Steroid delta-isomerase minibinder: mutant notes

The target is steroid delta-isomerase, a bacterial enzyme that moves a carbon-carbon double bond within steroid molecules. The chain used here may be one domain of the full protein.

Target sequence: MPSHEDKVRVVETYIAAFAKGDPEAVVALFAEDATVEDPVGSPAHHGRDAIRAFYVASMATGAKLTLEGPVRTTADYAAFAFSVSLNYGGEKRVDVIDTFRFDEAGKVIEMRAYFGPDNMQGF

The binder is a 68-residue minibinder built mainly from two helices, called helix 1 and helix 2 below.

Starting design: MEELRELLERFEKAAREGQEMLEEAIKDPEAYGFTLEEVGMMIIAFSALTATIREALEERLREEERNQ

A model of the two together, with the target as the first chain:
Amino acid sequence: MPSHEDKVRVVETYIAAFAKGDPEAVVALFAEDATVEDPVGSPAHHGRDAIRAFYVASMATGAKLTLEGPVRTTADYAAFAFSVSLNYGGEKRVDVIDTFRFDEAGKVIEMRAYFGPDNMQGF
Amino acid sequence: MEELRELLERFEKAAREGQEMLEEAIKDPEAYGFTLEEVGMMIIAFSALTATIREALEERLREEERNQ
Repeated sequence: MPSHEDKVRVVETYIAAFAKGDPEAVVALFAEDATVEDPVGSPAHHGRDAIRAFYVASMATGAKLTLEGPVRTTADYAAFAFSVSLNYGGEKRVDVIDTFRFDEAGKVIEMRAYFGPDNMQGF
Repeated sequence: MEELRELLERFEKAAREGQEMLEEAIKDPEAYGFTLEEVGMMIIAFSALTATIREALEERLREEERNQ
């Protein structure tokens, strides 16, 4: 299991990848057969190919992420709040909580993003 | 009750099929006449909409279960 500090570094890398527009930096954090459910309640993206496609497309919108408060961790999870900012026909914002679940090698095997319509502005 | 469960199952199937179609479009947006940014916005909207609808259906099913 990764340490608390290791999990925080993964979260910081994830956030920074959006600032750089670098989807491969995000994909590298995930296990080969990981899932991304974004938001929770939508169909999950399964496996690195689907995850890459998702992050390539979401970064193409120009989305930038701002970490909002400390990363919380357990033995195998991280949970963190952040905001998404993008401009597509006007300014848009989404307020999100993500959870990451880690495998023994320190890869993200499951990502779930928590937001609903009440967390979205400008859409 | 059984109609509502069936509706939820049908919705979930349709949502998975729609997401698979968008995942294919992400791989080659220009084949469909879209920019990658356009497909990115479609994914965001589709995912949020499907989650919202699923939540509404699940809430209604929970209400019906309490009333049986």

Structures and outcomes on this page are all computed; nothing here has been measured at the bench. The starting design has no reliably placed position on the enzyme, so its contacts cannot be listed residue by residue. It serves as the first template. Each mutant is compared with the current template, and a change is carried forward only when the mutant is predicted to bind better.

1. When I43L + I44S + A48S is applied, contact with the target is predicted to weaken. The template stays as it is. All three positions are in helix 2 of the binder. Ile43 becomes Leu, a greasy side chain of the same size but a different shape, while Ile44 and Ala48 both become Ser, which is small and polar. Neither the template nor the mutant is placed reliably, so no contact can be said to be lost. A possible reason is that the two serines make this stretch of helix less hydrophobic, but the three changes come together and the drop cannot be assigned to any one of them.

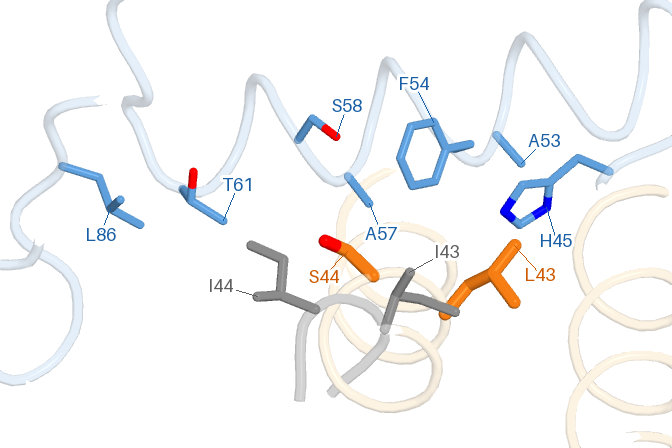
Close-up of I43L and I44S, with the old side chains gray, the new ones orange and target residues blue, including His45, Ala53, Phe54, Ala57, Thr61 and Leu86. Each close-up shows one of several predicted models, with close polar atoms joined by dashes; the discussion ignores those that don't recur across predictions.

2. Binder with M41L: predicted to be a weaker hit than the template, which is kept. Met41 is in helix 2 of the binder. Both methionine and leucine are hydrophobic, but methionine is long and unbranched, while leucine is shorter and forks near its end. The change therefore alters shape far more than polarity. With neither version settled on the enzyme, there are no contacts to compare. The tentative inference is that the length of methionine matters at this position, and not only its greasiness.

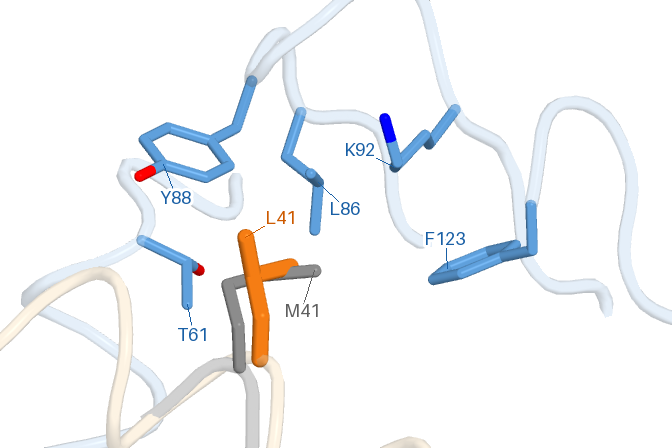
Close-up of M41L beside target residues Thr61, Leu86, Tyr88, Lys92 and Phe123.

3. As long as S47P is included, the binder is predicted to track the template closely. The change is not carried forward. Ser47 is in the middle of helix 2 of the binder, and proline is usually an awkward guest there, because its ring ties up the backbone nitrogen that would otherwise help hold the helix together. The mutant also loses the serine hydroxyl. Neither loss shows up as a predicted cost. The pose is uncertain both before and after, so the contacts do not explain why proline is tolerated.

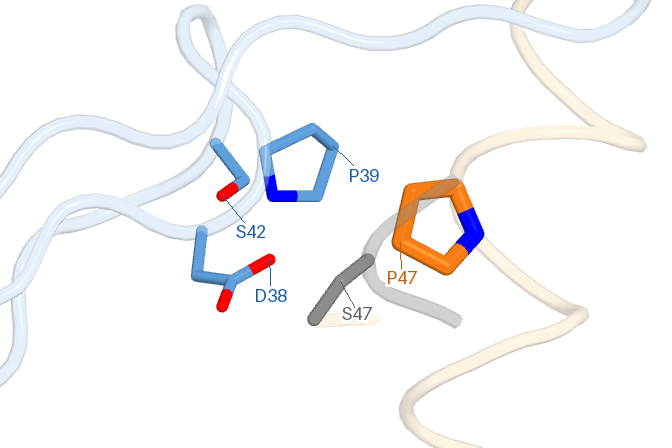
Close-up of S47P beside target residues Asp38, Pro39 and Ser42.

4. Binding of the binder after R16M + L36M + S47K is predicted to be on par with that of the template, and the template is unchanged. Arg16 is in helix 1 of the binder; Leu36 and Ser47 are in helix 2. The mutant gives up a positive charge at 16, swaps one hydrophobic side chain for another at 36, and gains a long, positively charged side chain at 47. The net charge is thus the same as before, though it is distributed differently. No contacts can be read for any of the three. A level result for the set does not prove that each change is neutral, since a gain at one position could hide a loss at another.

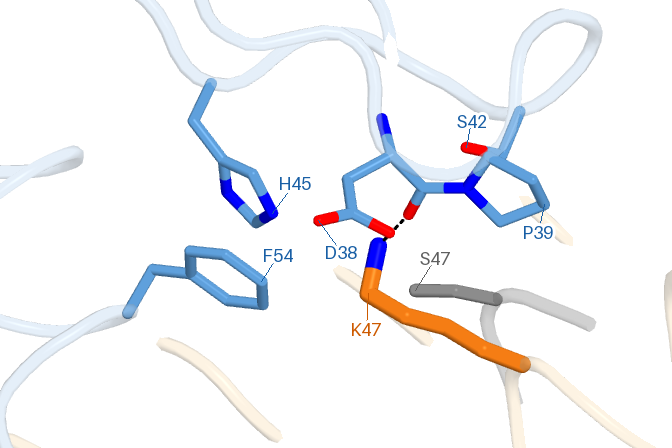
Close-up of S47K beside target residues Asp38, Pro39, Ser42, His45 and Phe54.

5. Bottom line on M41R: poorer predicted binding, with the template retained. This is the same helix 2 position of the binder as in M41L, but now the neutral, greasy methionine becomes a long side chain with a positive charge. Arginine has length to spare, so length alone does not satisfy the position. Again neither model gives a dependable set of contacts. A cautious reading is that a charge is unwelcome here, which sits comfortably with the earlier result: leucine keeps the hydrophobic character but changes the shape, and arginine keeps the reach but adds charge.

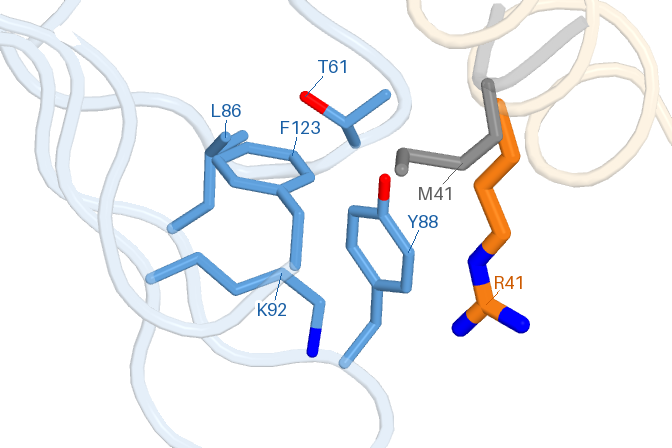
Close-up of M41R beside target residues Thr61, Leu86, Tyr88, Lys92 and Phe123.

6. When E37L is applied, contact with the target is predicted to weaken, so the template does not change. Glu37 lies near the start of helix 2 of the binder. Leucine removes its negative charge and its ability to hydrogen-bond, and puts a purely hydrophobic group in its place. The contacts of the glutamate are not resolved in the template, nor are those of the leucine in the mutant. The result suggests that a polar or charged side chain suits this position better than a greasy one, though the models do not show which target residue would be responsible.

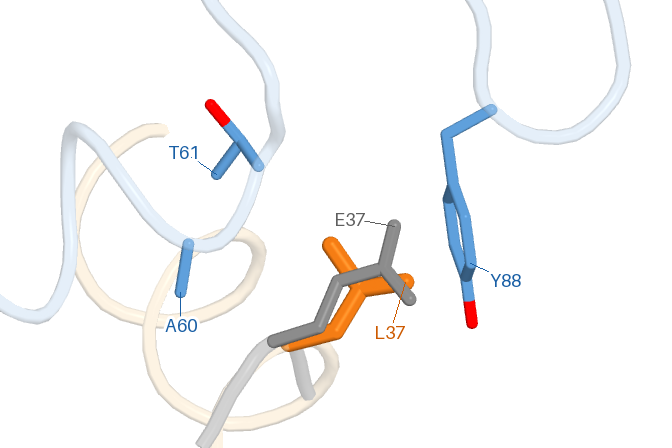
Close-up of E37L beside target residues Ala60, Thr61 and Tyr88.

7. Binder with L36M + G40L + M41Q: predicted to be a weaker hit than the template, which stays in place. All three changes are in helix 2 of the binder. Leu36 is exchanged for another hydrophobic residue, Gly40 gains a bulky side chain where it had none, and Met41 becomes glutamine, similar in length but polar. No contacts are resolved on either side of the comparison. The added bulk at 40 or the polarity at 41 could each be harmful, and the set does not separate them. The result at least does not contradict the other two mutants at 41, both of which are also predicted to lose binding.

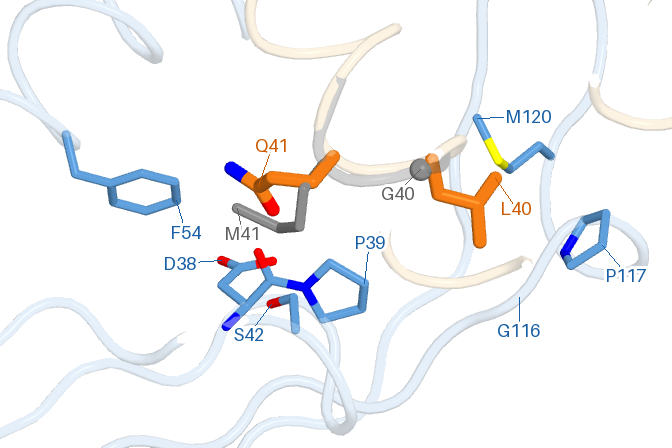
Close-up of M41Q and G40L, with the old binder laid onto the new pose, beside target residues Asp38, Pro39, Ser42, Phe54, Gly116, Pro117 and Met120.

8. As long as R54F is included, the binder is predicted to track the template closely, and the template is kept. Arg54 is in the later part of helix 2 of the binder. The change is drastic in chemical terms: a flexible, positively charged side chain gives way to a flat, uncharged aromatic ring. Even so, the prediction hardly moves. The simplest inference is that this side chain contributes little to binding, although without a settled pose the contacts cannot confirm it.

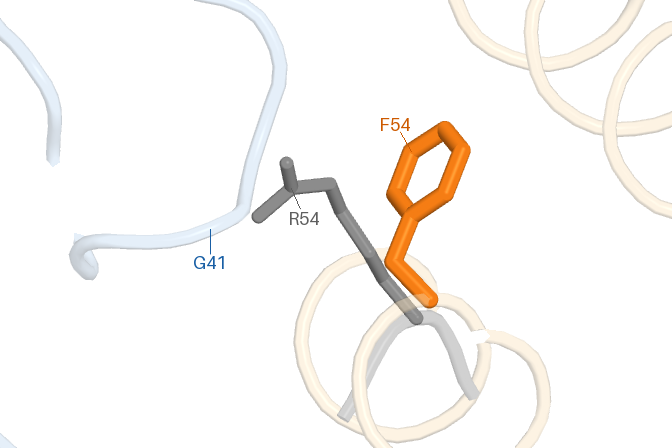
Close-up of R54F beside target residue Gly41.

9. Binding of the binder after R54N is predicted to be on par with that of the template, which again goes forward unaltered. The position on the binder is the same as in R54F, but the replacement is now short, polar and uncharged. In the mutant's model Asn54 just grazes Gly41 of the target, while Arg54 has no resolved contact to compare with it. So slight a touch would not be expected to matter much. Aromatic or small and polar, the side chain at 54 seems to make little difference.

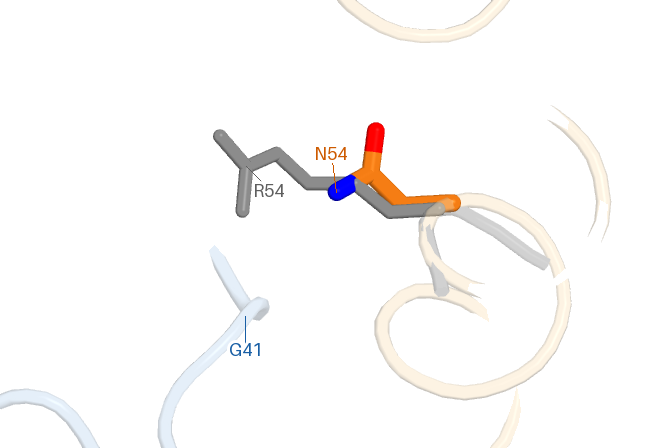
Close-up of R54N beside target residue Gly41.

10. Bottom line on I26G + L36V + S47A: poorer predicted binding, and the template is not replaced. Ile26 is in helix 1 of the binder; Leu36 and Ser47 are in helix 2. Every change makes the side chain smaller. Ile26 loses its side chain altogether, and glycine also tends to loosen a helix; Leu36 is trimmed to valine; Ser47 loses its hydroxyl. No contacts are resolved before or after. Loss of hydrophobic bulk is a plausible cause, but the blame cannot be divided among the three.

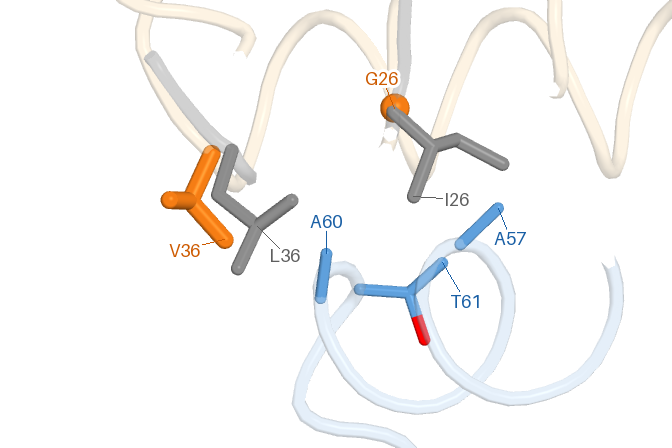
Close-up of L36V and I26G, with the old binder laid onto the new pose, beside target residues Ala57, Ala60 and Thr61.

11. When A48V is applied, contact with the target is predicted to strengthen, and by a large margin. The mutant becomes the new template. Ala48 is in helix 2 of the binder and has no resolved contacts beforehand. Val48, in contrast, lies against Phe115 and Met120 of the target, both hydrophobic. Valine is only slightly larger than alanine, but the extra bulk is greasy and so suits these neighbors. This is a single change, so the predicted gain belongs to it. From this template onward, contacts can be compared before and after.

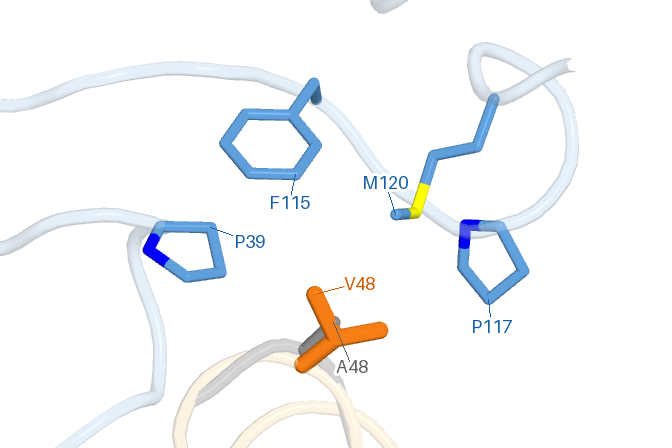
Close-up of A48V beside target residues Pro39, Phe115, Pro117 and Met120.

12. Binder with E23R: predicted to be a stronger hit than the template, and it takes over as the template. Glu23 is in helix 1 of the binder, where it hydrogen-bonds to His45 of the target. Arg23 gives up that bond and rests against Ala50 instead, reversing the charge at this position. Elsewhere, Gln19 of the binder loses a hydrogen bond to the backbone of Ala44. On paper, two polar contacts are traded for one nonpolar one, so a simple tally does not account for the gain. The long carbon chain of arginine may cover Ala50 well, but that is only an inference.

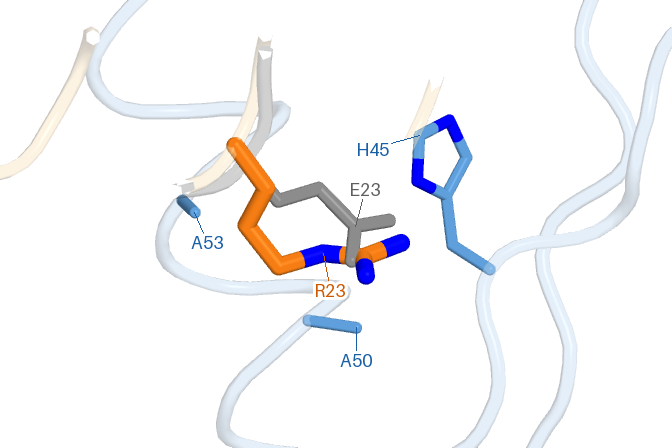
Close-up of E23R beside target residues His45, Ala50 and Ala53.

13. As long as S47N is included, the binder is predicted to underperform the template, so serine remains at 47. In the template, Ser47 of binder helix 2 only brushes Asp38, Pro39 and Ser42 of the target. Asn47 appears to do more: it hydrogen-bonds to the backbone of Asp38 and sits against Ser42. Arg23 also gains a hydrogen bond to His45, and Val48 comes up against Pro39. Despite all this, the prediction gets worse. The contacts do not explain it, and the mutant is a useful reminder that a longer list of contacts is not the same as better predicted binding.

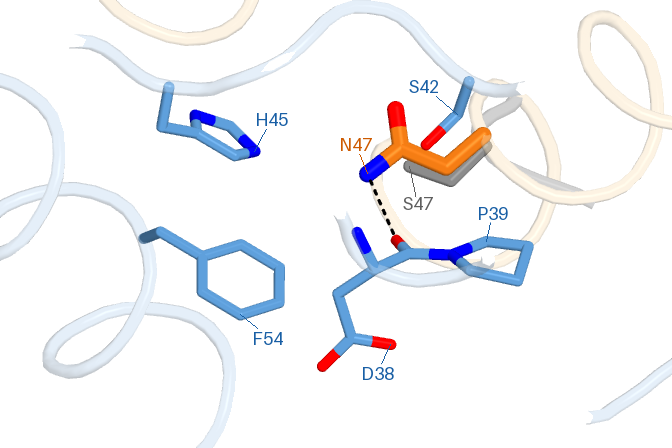
Close-up of S47N beside target residues Asp38, Pro39, Ser42, His45 and Phe54.

14. Binding of the binder after A45F is predicted to be on par with that of the template, and the change is not kept. Ala45, in helix 2 of the binder, has no steady contact with the target. Phe45 is much larger and reaches Phe123, placing one aromatic side chain against another. That pairing is chemically reasonable, yet it brings no predicted benefit. The new contact may be offset by a cost that the models do not show.

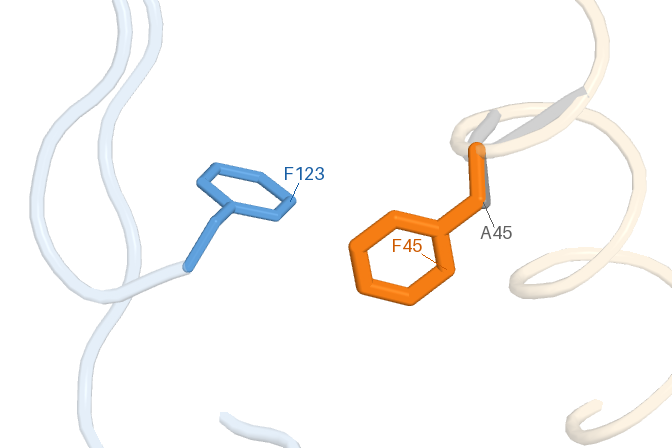
Close-up of A45F beside target residue Phe123.

15. Bottom line on I26L + I44F + T52L: improved predicted binding, and the mutant becomes the template. Residue 26 is in helix 1 of the binder; 44 and 52 are in helix 2. Ile26 already lies against Ala53 and Ala57 of the target, and Leu26 adds Val56. Ile44 merely skims Thr61, Leu86, Met120 and Phe123, whereas Phe44 sits firmly against Phe115, Met120 and Phe123. Thr52 has a marginal contact with Pro117 that becomes a fuller one with Leu52. Ile43 gains Ala57 but loses Phe54, while Glu37 loses Ala60 and Met41 loses Lys92. More hydrophobic surface against hydrophobic neighbors is the likely theme, but the set does not show which change matters most.

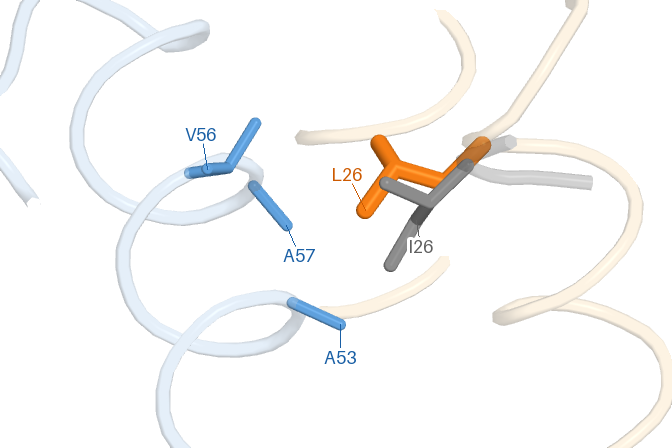
Close-up of I26L beside target residues Ala53, Val56 and Ala57.

16. When L52E is applied, contact with the target is predicted to persist unchanged, and the template keeps its leucine. Leu52 of binder helix 2 lies against Pro117 of the target, and so does Glu52, even though the change swaps a greasy side chain for a negatively charged one. The carbon portion of glutamate can probably fill much the same role beside proline. This also suggests that leucine at 52 is not essential to the template's predicted binding.

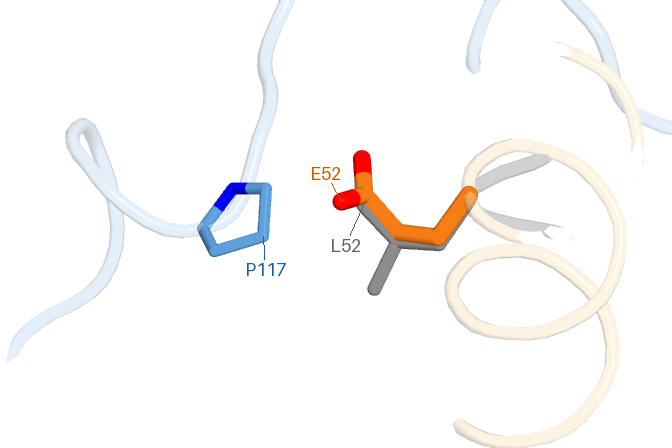
Close-up of L52E beside target residue Pro117.

17. Binder with R16Q: predicted to be a comparable hit to the template, which is left alone. Arg16, in helix 1 of the binder, has only a passing contact with Pro43 of the target, and Gln16 has the same. The positive charge disappears while the side chain stays polar. Since the contact is minor in both versions, a level outcome is what one would expect.

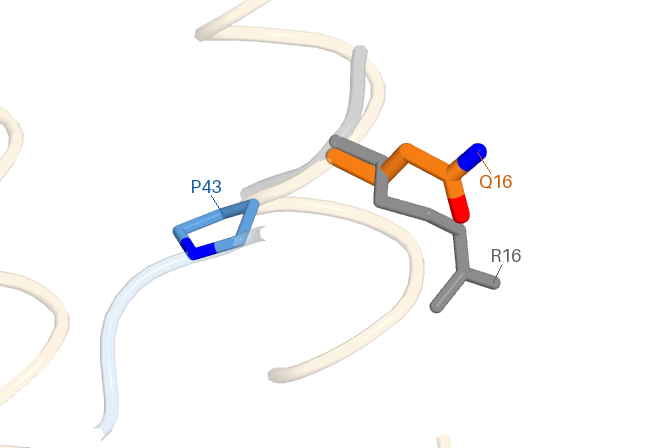
Close-up of R16Q beside target residue Pro43.

18. As long as I43A is included, the binder is predicted to underperform the template, and isoleucine stays. Ile43 of binder helix 2 rests against Ala57 of the target; Ala43 is too small to do more than skim it. Both side chains are nonpolar, so the difference is mainly one of size. The likely reason for the loss is the missing hydrophobic bulk.

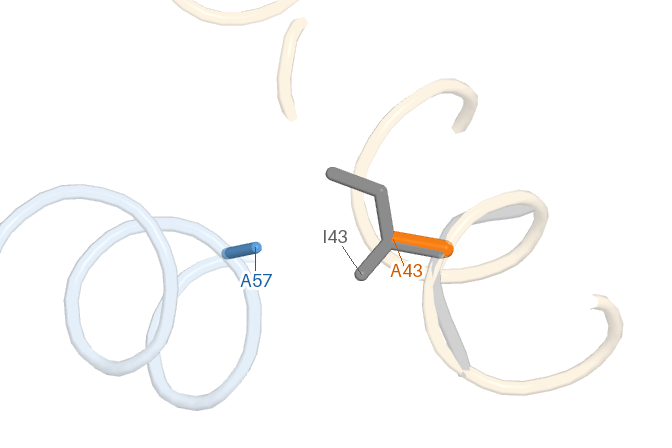
Close-up of I43A beside target residue Ala57.

19. Binding of the binder after E38A is predicted to be on par with that of the template, so the change is not adopted. Glu38, in helix 2 of the binder, has a marginal contact with Tyr88 of the target, and Ala38 keeps a similarly faint one. Removing the negative charge and most of the side chain makes no predicted difference, which suggests that Glu38 adds little here.

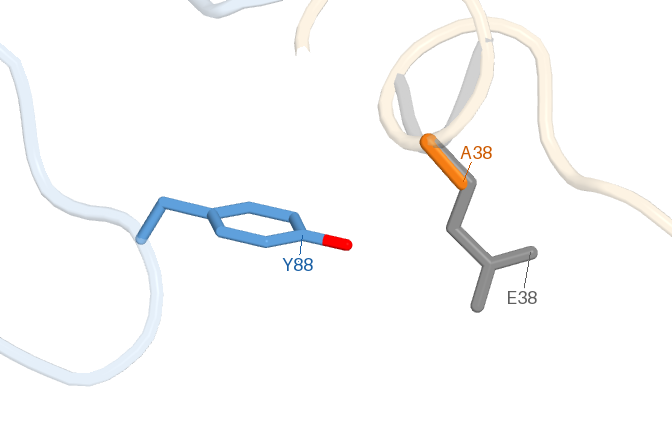
Close-up of E38A beside target residue Tyr88.

The best design overall is the I26L + I44F + T52L mutant, which also carries A48V and E23R. It is predicted to bind far better than the starting design, and its modelled interface is a confident one.

Final design: MEELRELLERFEKAAREGQEMLREALKDPEAYGFTLEEVGMMIFAFSVLTALIREALEERLREEERNQ

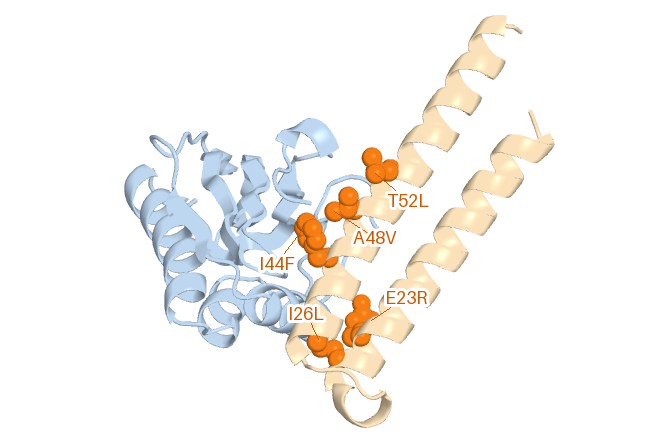
The whole final complex, with the target in pale blue, the binder in pale orange and the side chains that differ from the starting design as orange spheres.

What this target wants from a binder

The predictions favor a hydrophobic strip along helix 2, supported by helix 1. The clearest lesson is at binder position 48, where valine meets Phe115 and Met120 of the target and accounts for a large predicted gain on its own. A modest greasy side chain suits this spot; serine appears there only in a losing set. Next to it, Phe44 faces Phe115, Met120 and Phe123. A large aromatic fits these neighbors, though its benefit was never separated from that of I26L and T52L.

Against the target's Ala53, Val56 and Ala57, the predictions favor hydrophobic bulk from Leu26 and Ile43. Cutting residue 43 down to alanine is costly by itself, while the evidence at 26 comes only from combined changes. Met41 lies against Thr61, Leu86 and Tyr88 and is best left as methionine: leucine and arginine both do worse alone, and glutamine does worse in company. Glu37, beside Tyr88, is better not replaced by leucine. The single changes at 41 and 37 were tested before the binder had a settled pose, so those lessons carry extra doubt.

The polar edge of the site lies around Pro43 and His45 of the target. Gln19 hydrogen-bonds to His45 and to the backbone of Pro43, which makes it sensible to keep, although it was never varied. At 23, arginine against Ala50 and Ala53 is favored over glutamate.

Positions 16, 38 and 54 tolerate the single changes tried and offer little leverage. Position 52 accepts leucine or glutamate beside Pro117, and phenylalanine at 45 adds a contact without a predicted benefit. Serine at 47 is a safe choice, since asparagine does worse despite its extra contacts. The things to avoid are charge at 41, lost bulk at 43, and judging a change by its number of contacts alone.